Interviewer: A tyrosine on one strand of the target, an adenylyltransferase/cytidyltransferase family protein from Enterobacterales, meets both chains of an antibody Fv.

The target is: MIIGYTSGIFDLFHQGHKNYLLACKELCDFLIVGVDSNYRAKILKGDTRPIDDISTRLKSVSVYCDYAFEKIEQSGVYINKYHPEVFFRSRDNIMNAHKINNKTIYIPYTEGVSTTMLISQRFILN

The starting Fv is: VH: QVELVQSGAEVKKPGESLKISCKGSGYTFEDYAHGWVRQAPGKGLEWMGIIYSYDSGARYSPSFQGQVTISADKSISTAYLQWSSLKASDTAMYYCARHLQKFTFGALAYWGQGTLVTVSS VL: DIALTQPASVSGSPGQSITISCTGTSSGNVKIPLASWYQQHPGKAPKLMIYEYSTRPSGVSNRFSGSKSGNTASLTISGLQAEDEADYYCSSPTANKRTSVFGGGTKLTVL

Folding the sequences together gives this model.
């Protein structure tokens, strides 16, 4: 069993979010998703965010993964807790990639990118 | 305070139908998944299945797929476990339980008192 | 799918520490995702003691701790007390989306 981990705000959940999570799920057997708390979303995006509260965002995300949780700490805490084999990041969010000791697979945060999944598989040995 | 109250004990004969209930209070029922767990006399716990009341999706252990029906009525905050034709081997304690966190799958944090079902000729 | 193996029984004396193991299917080398632990006294409903490998719910004594190593989850009870005598079950999600299994259970006897 390959356990995968990803995180994000997932505010105003849309097709781009769905495609991202589906791409992550194709590359693991059990997908864990940390959904940023309301407080973390405000810190990351400013006082006007999130638009949807944590309960709404968790409900949306939980359809597309095996386990969703409210993320109140940085990802490193949860990676040390869950010990995923792979960590997924959006290509557009590389700022924290170097903080993670697990294999990182970059997924484009755009609709319909099966080609990107093939590219991501070329990093599986990393 | 979160509370799960199950329907009372049942004494049935093989071939009869049965529907037992689990009423939740102290929380928004449709925000949580509810599971059913069987424990035969002197035996361990068996995970039977789960219902997500917000989308009415039920999932079953392979051992119970096609053997029982799990359903919910969110208007009265109640989950159900149902048999169309009971067998003597269905004699057991049946627990309902609510999952810990909203809108996700996980640990069973709150448990009902159990419903004893006895099936004998 | 995952099968969870627990020892049938363990025993310890008051004040000692004991550990109960829970191992996923060895033939598949399957990791246990999100292991949980439940305590059950005779005639009572189970009680959640540990979830997500090592997290204690509110109201659970810090004498109970959980850990994971490879394909094995462990429940450790320190400072063993008579009230700890019960059956203990591990549980894990399966690879089949949104289903779970219980281990066979471990009877803890406090001597």
């Amino acid at each position: 069993m390959i356990i995968g981990y990803t995180s994000g705000i997932f505010d105003l959940f849309h097709q781009g979010h769905k495609n991202y999570l589906l791409a992550c799920k194709e590359l693991c057997d059990f997908l864990i998703v940390g959904v940023d708390s309301n407080y973390r979303a405000k810190i990351l995006k400013g006082d006007t965010r999130p638009i949807d509260d944590i309960s709404t965002r968790l409900k949306s995300v939980s359809v597309y993964c095996d386990y969703a949780f409210e993320k109140i700490e940085q990802s490193g805490v949860y990676i040390n807790k869950y010990h995923p084999e792979v960590f997924f990041r959006s290509r557009d969010n590389i700022m924290n990639a170097h903080k993670i000791n697990n294999k990182t697979i970059y997924i484009p945060y755009t609709e319909g990118v099966s080609t990107t999944m093939l590219i991501s598989q070329r990093f599986i040995l990393n | 305070q979160v509370e799960l109250v199950q329907s009372g004990a049942e004494v049935k004969k093989p071939g009869e139908s049965l529907k037992i209930s689990c009423k939740g209070s102290g929380y928004t029922f449709e925000d949580y998944a509810h599971g059913w767990v069987r424990q035969a006399p002197g035996k361990g716990l068996e995970w039977m299945g789960i219902i997500y009341s917000y989308d009415s999706g039920a999932r079953y252990s392979p051992s119970f797929q096609g053997q029982v029906t799990i359903s919910a009525d969110k208007s009265i905050s109640t989950a159900y476990l149902q048999w169309s034709s009971l067998k003597a081997s269905d004699t057991a304690m049946y627990y309902c339980a609510r999952h810990l966190q909203k809108f996700t799958f996980g640990a069973l944090a709150y448990w009902g008192q159990g419903t004893l079902v006895t099936v004998s000729s | 799918d995952i099968a969870l193996t627990q020892p049938a029984s363990v025993s310890g004396s008051p004040g000692q520490s004991i550990t109960i193991s829970c191992t996923g299917t060895s033939s598949g080398n399957v990791k246990i995702p999100l292991a949980s632990w439940y305590q059950q006294h005779p005639g009572k409903a189970p009680k959640l003691m540990i979830y997500e490998y090592s997290t204690r719910p509110s109201g659970v004594s810090n004498r109970f701790s959980g850990s994971k190593s490879g394909n094995t989850a462990s429940l450790t009870i320190s400072g063993l007390q008579a009230e700890d005598e019960a059956d203990y079950y591990c549980s894990s999600p399966t690879a089949n989306k949104r289903t779970s299994v219980f281990g066979g259970g471990t009877k803890l006897t406090v001597l």

What surrounds that tyrosine?

Designer: It is Y67, numbering sequentially along each chain. It hydrogen-bonds to Q101 of the binder's heavy chain (HC) and E52 of its light chain (LC), while target F30 and Y82 offer aromatic surfaces nearby. All structures and outcomes here are computed, so experiments might disagree.

Interviewer: What does the first step, LC Y to F at position 53 in CDR-L2, do?

Designer: Predicted affinity is higher, making this the reference for comparison. The tyrosine rests against target Y82, whereas phenylalanine only grazes target K81. LC K68 gains a hydrogen bond to the target Y82 backbone, so the benefit may be indirect.

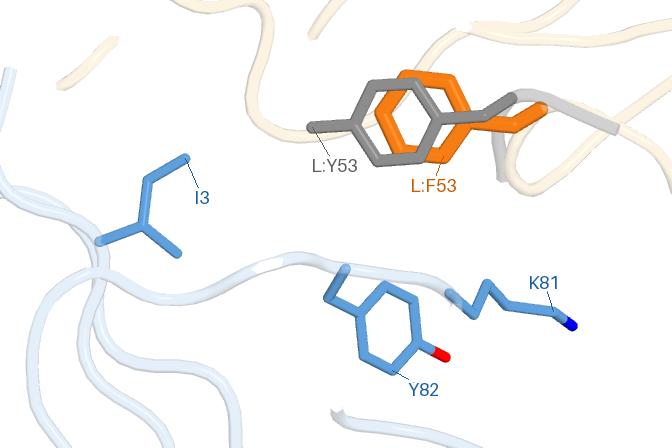
LC Y (gray) to F (orange) at position 53, with target I3, K81 and Y82 in blue. Each close-up shows one of several predicted models, with close polar atoms joined by dashes; the discussion ignores those that don't recur across predictions.

Interviewer: And HC Y to Q at position 54 in CDR-H2, with LC E to L at position 52?

Designer: A large predicted loss. In the reference, HC Y54 contacts target K59, while LC E52 hydrogen-bonds to target Y67 and Y82 and salt-bridges K81. The variant cannot be placed reliably, but leucine could supply none of those polar bonds.

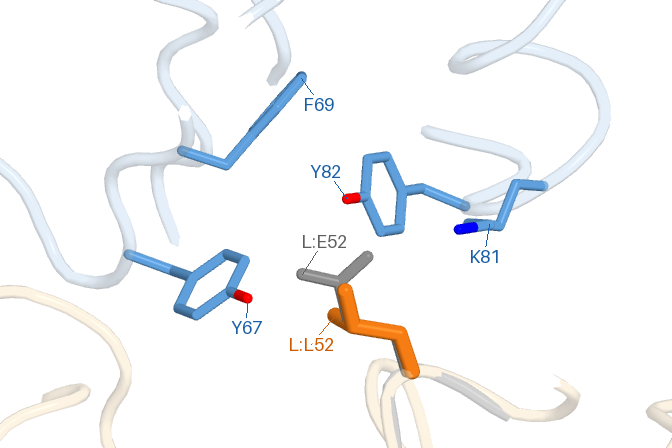
LC E to L at position 52, overlaid on the earlier pose, with target Y67, F69, K81 and Y82.

Interviewer: What about LC P to L at position 33, in CDR-L1?

Designer: It comes out far behind in the prediction. Both residues contact target M1, I3 and F30, but LC K31 and K68 lose their hydrogen bonds to the target backbone. Proline's rigid ring may keep the loop positioned.

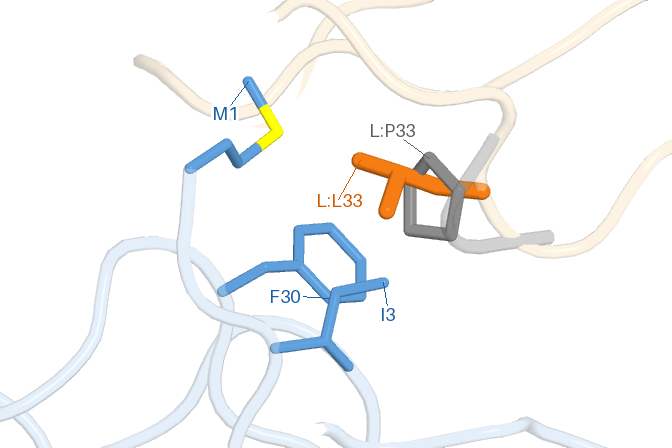
LC P to L at position 33, beside target M1, I3 and F30.

Interviewer: LC P to M at position 33, plus LC R to Q at position 98 in CDR-L3?

Designer: Predicted affinity is much lower. Methionine keeps proline's partners, yet the same two hydrogen bonds disappear. Glutamine, like arginine, only skims the target.

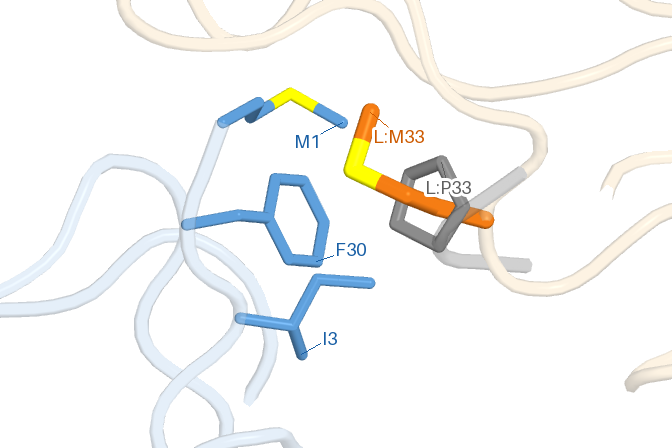
LC P to M at position 33, beside target M1, I3 and F30.

Interviewer: How about HC Y to I at position 54, with HC F to Y at position 103 in CDR-H3?

Designer: The pair is predicted to be neutral and is not kept. Isoleucine hardly reaches target K59. The new tyrosine preserves packing against target S55 and K59 and the backbone hydrogen bond to S62, suggesting room for its hydroxyl.

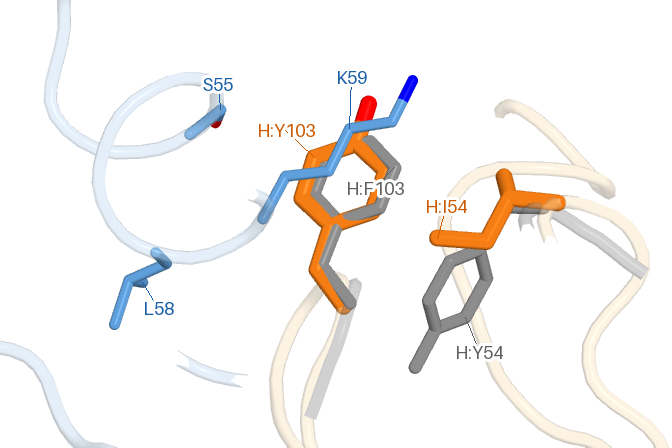
HC Y to I at position 54 and F to Y at position 103, with target S55, L58 and K59.

Interviewer: And LC R to T at position 98?

Designer: That is expected to reduce affinity. Arginine brushes target S62 and V63, while threonine makes no consistent contact. Such faint contacts do not explain the loss.

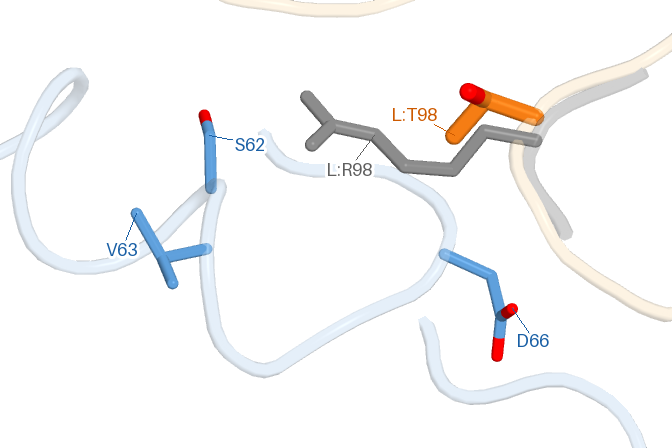
LC R to T at position 98, with target S62, V63 and D66.

Interviewer: HC F to Y at position 103, now with LC P to L at position 93?

Designer: A predicted loss. Tyrosine again preserves phenylalanine's contacts, and leucine adds target Y67 to proline's contact with F30. Perhaps CDR-L3 needs proline's shape more than extra packing, though that mutation is not isolated.

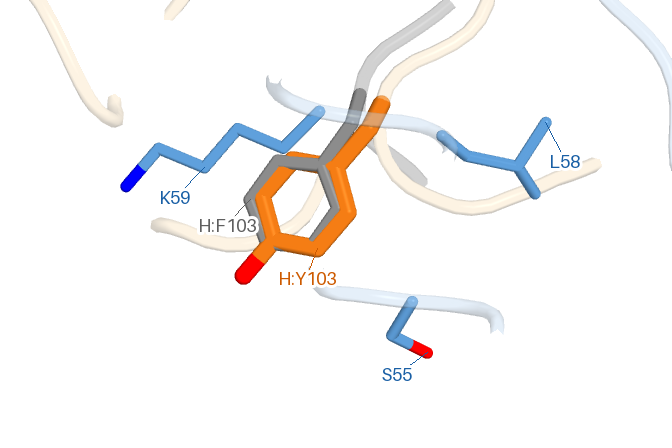
HC F to Y at position 103, with target S55, L58 and K59.

Interviewer: And HC F to Y at position 103 with LC E to P at position 52?

Designer: This is predicted to be strongly deleterious, with no dependable pose. Since the tyrosine appears tolerated earlier, losing glutamate's polar bonds or constraining its backbone seems the likelier cause.

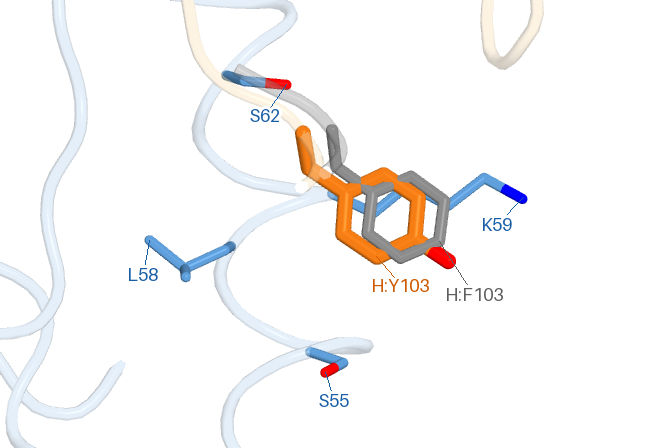
HC F to Y at position 103, with target S55, L58, K59 and S62.

Interviewer: What of LC P to V at position 33 and LC E to W at position 52?

Designer: They fall far behind in the prediction, and the binding geometry is uncertain. Both the proline against target F30 and the charge facing K81 are gone; either could matter.

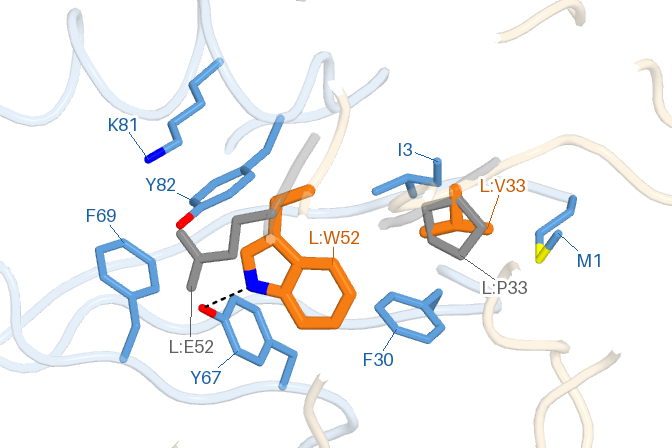
LC P to V at position 33 and E to W at position 52, with target F30, Y67, K81 and Y82.

Interviewer: LC L to W at position 34, with LC R to Q at position 98?

Designer: Predicted affinity drops sharply, and no trustworthy pose emerges. Leucine nestles among target F30, Y67 and Y82, where tryptophan may be too bulky, although losing arginine could contribute.

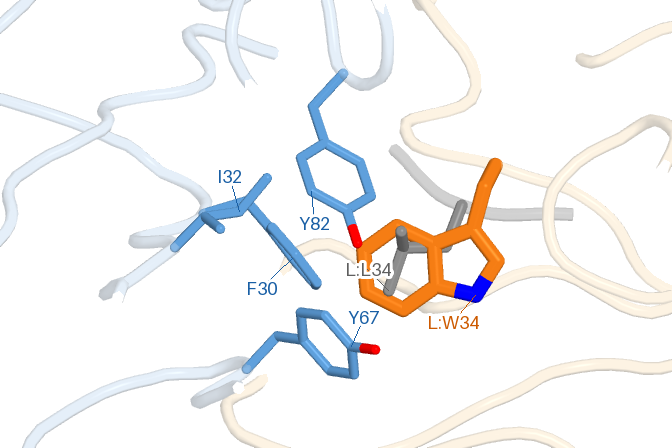
LC L to W at position 34, with target F30, I32, Y67 and Y82.

Interviewer: HC F to V at position 105, with LC A to F at position 95?

Designer: A predicted gain, and both join the reference. Alanine barely reaches the target, whereas the new ring lies against target M1, D29 and F30. HC position 105 stays marginal to target D66 and Y67. HC T104 gains packing against Y67 while some other contacts lapse, so the credit is unclear.

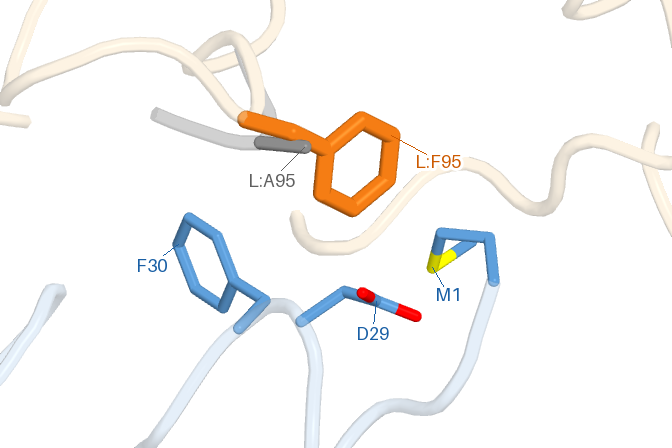
LC A to F at position 95, with target M1, D29 and F30.

Interviewer: What about LC L to I at position 34 and LC E to W at position 52?

Designer: They are expected to reduce affinity greatly. Isoleucine loses target F30. Tryptophan touches more target surface, including F69 and Y78, but forfeits the K81 salt bridge and Y82 hydrogen bond. Bulk seems a poor substitute for matched polarity.

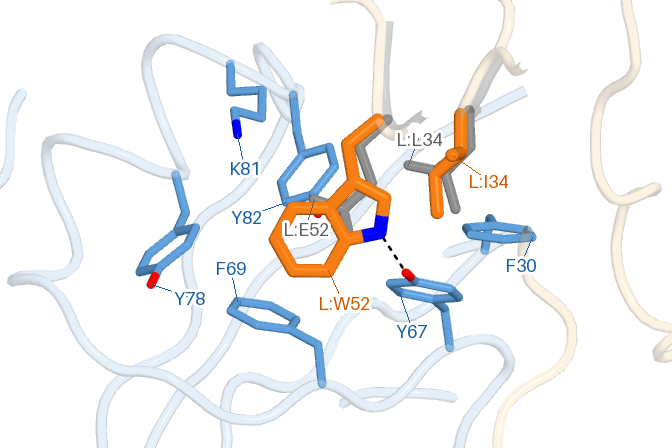
LC L to I at position 34 and E to W at position 52, with target F30, Y67, K81 and Y82.

Interviewer: And LC P to W at position 33 alone?

Designer: A large predicted loss. Proline fits against target I3 and F30, while the variant has no reliable placement, possibly through crowding or an altered loop.

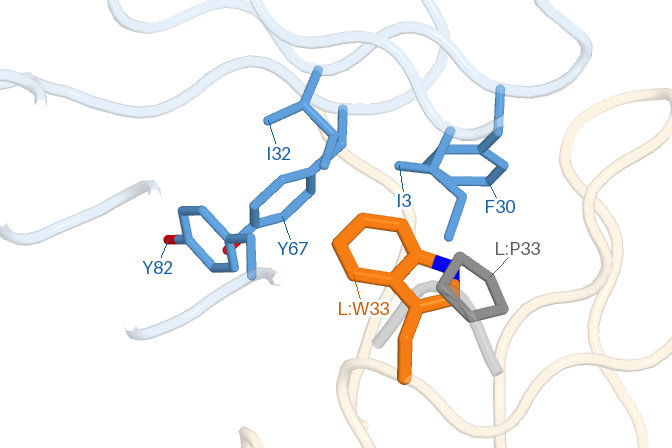
LC P to W at position 33, with target I3, F30, I32, Y67 and Y82.

Interviewer: HC T to S at position 104, with LC P to L at position 33?

Designer: Predicted affinity is far lower. Serine retains threonine's contacts with target Y67 and the A68 backbone, and leucine retains proline's. LC K68 again loses its hydrogen bond, as with this leucine alone.

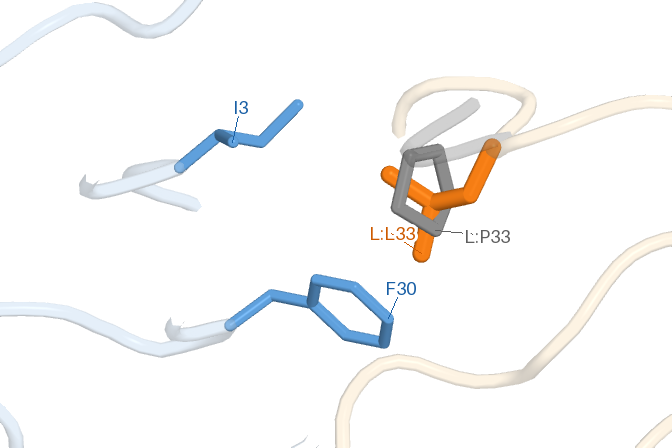
LC P to L at position 33, with target I3 and F30.

Interviewer: HC Q to N at position 101, with LC L to I at position 34?

Designer: The pair is predicted to be beneficial and enters the reference. The shorter amide keeps its hydrogen bond to target Y67 and adds one to the A68 backbone. Isoleucine here retains all three of leucine's aromatic partners, and LC K31 and N96 gain hydrogen bonds. Either mutation could be responsible.

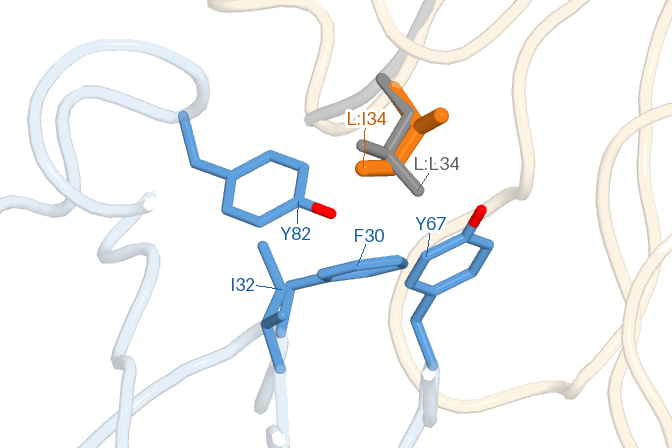
LC L to I at position 34, with target F30, I32, Y67 and Y82.

Interviewer: And reverting LC F to A at position 95?

Designer: Predicted affinity is about unchanged, so the reference stands. Packing against target M1, D29 and F30 fades, but LC P33 picks up target M1 and LC R98 picks up V63. The ring appears dispensable here.

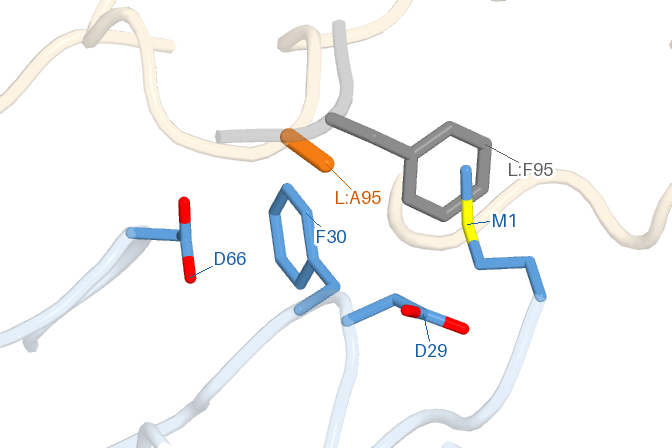
LC F to A at position 95, with target M1, D29, F30 and D66.

Interviewer: Which design leads overall?

Designer: The one carrying HC N101 and V105 with LC I34, F53 and F95. It comes out far ahead of the start in the prediction, with a confidently modelled interface.

Its sequence is: VH: QVELVQSGAEVKKPGESLKISCKGSGYTFEDYAHGWVRQAPGKGLEWMGIIYSYDSGARYSPSFQGQVTISADKSISTAYLQWSSLKASDTAMYYCARHLNKFTVGALAYWGQGTLVTVSS VL: DIALTQPASVSGSPGQSITISCTGTSSGNVKIPIASWYQQHPGKAPKLMIYEFSTRPSGVSNRFSGSKSGNTASLTISGLQAEDEADYYCSSPTFNKRTSVFGGGTKLTVL

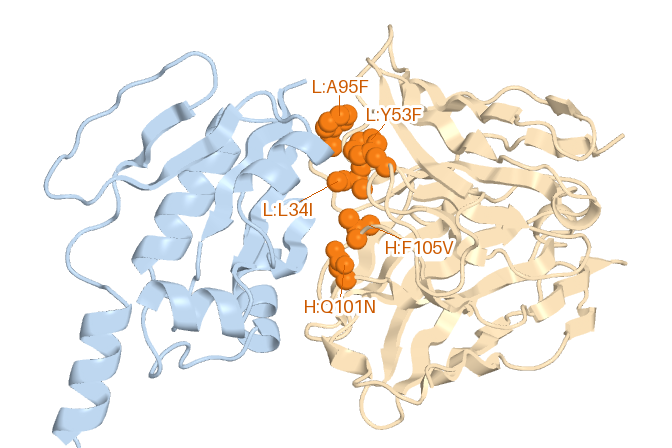
The final complex, with the target pale blue, the binder pale orange and side chains differing from the start as orange spheres.

Interviewer: What does this target want from a binder?

Designer: The predictions favor polar partners for target Y67: an amide at HC 101, and glutamate at LC 52, which also engages target K81 and Y82. They favor prolines at LC 33 and probably LC 93 against target F30, with a medium aliphatic residue at LC 34 among the rings. An aromatic residue at HC 103 covers the target helix at S55 and K59. Phenylalanine is preferred to tyrosine at LC 53, and arginine to threonine at LC 98.

They argue against replacing LC P33 and, though only from paired mutations, against removing LC E52 or putting tryptophan at LC 34. Preserving loop shape and polar bonds appears to matter more than adding hydrophobic surface.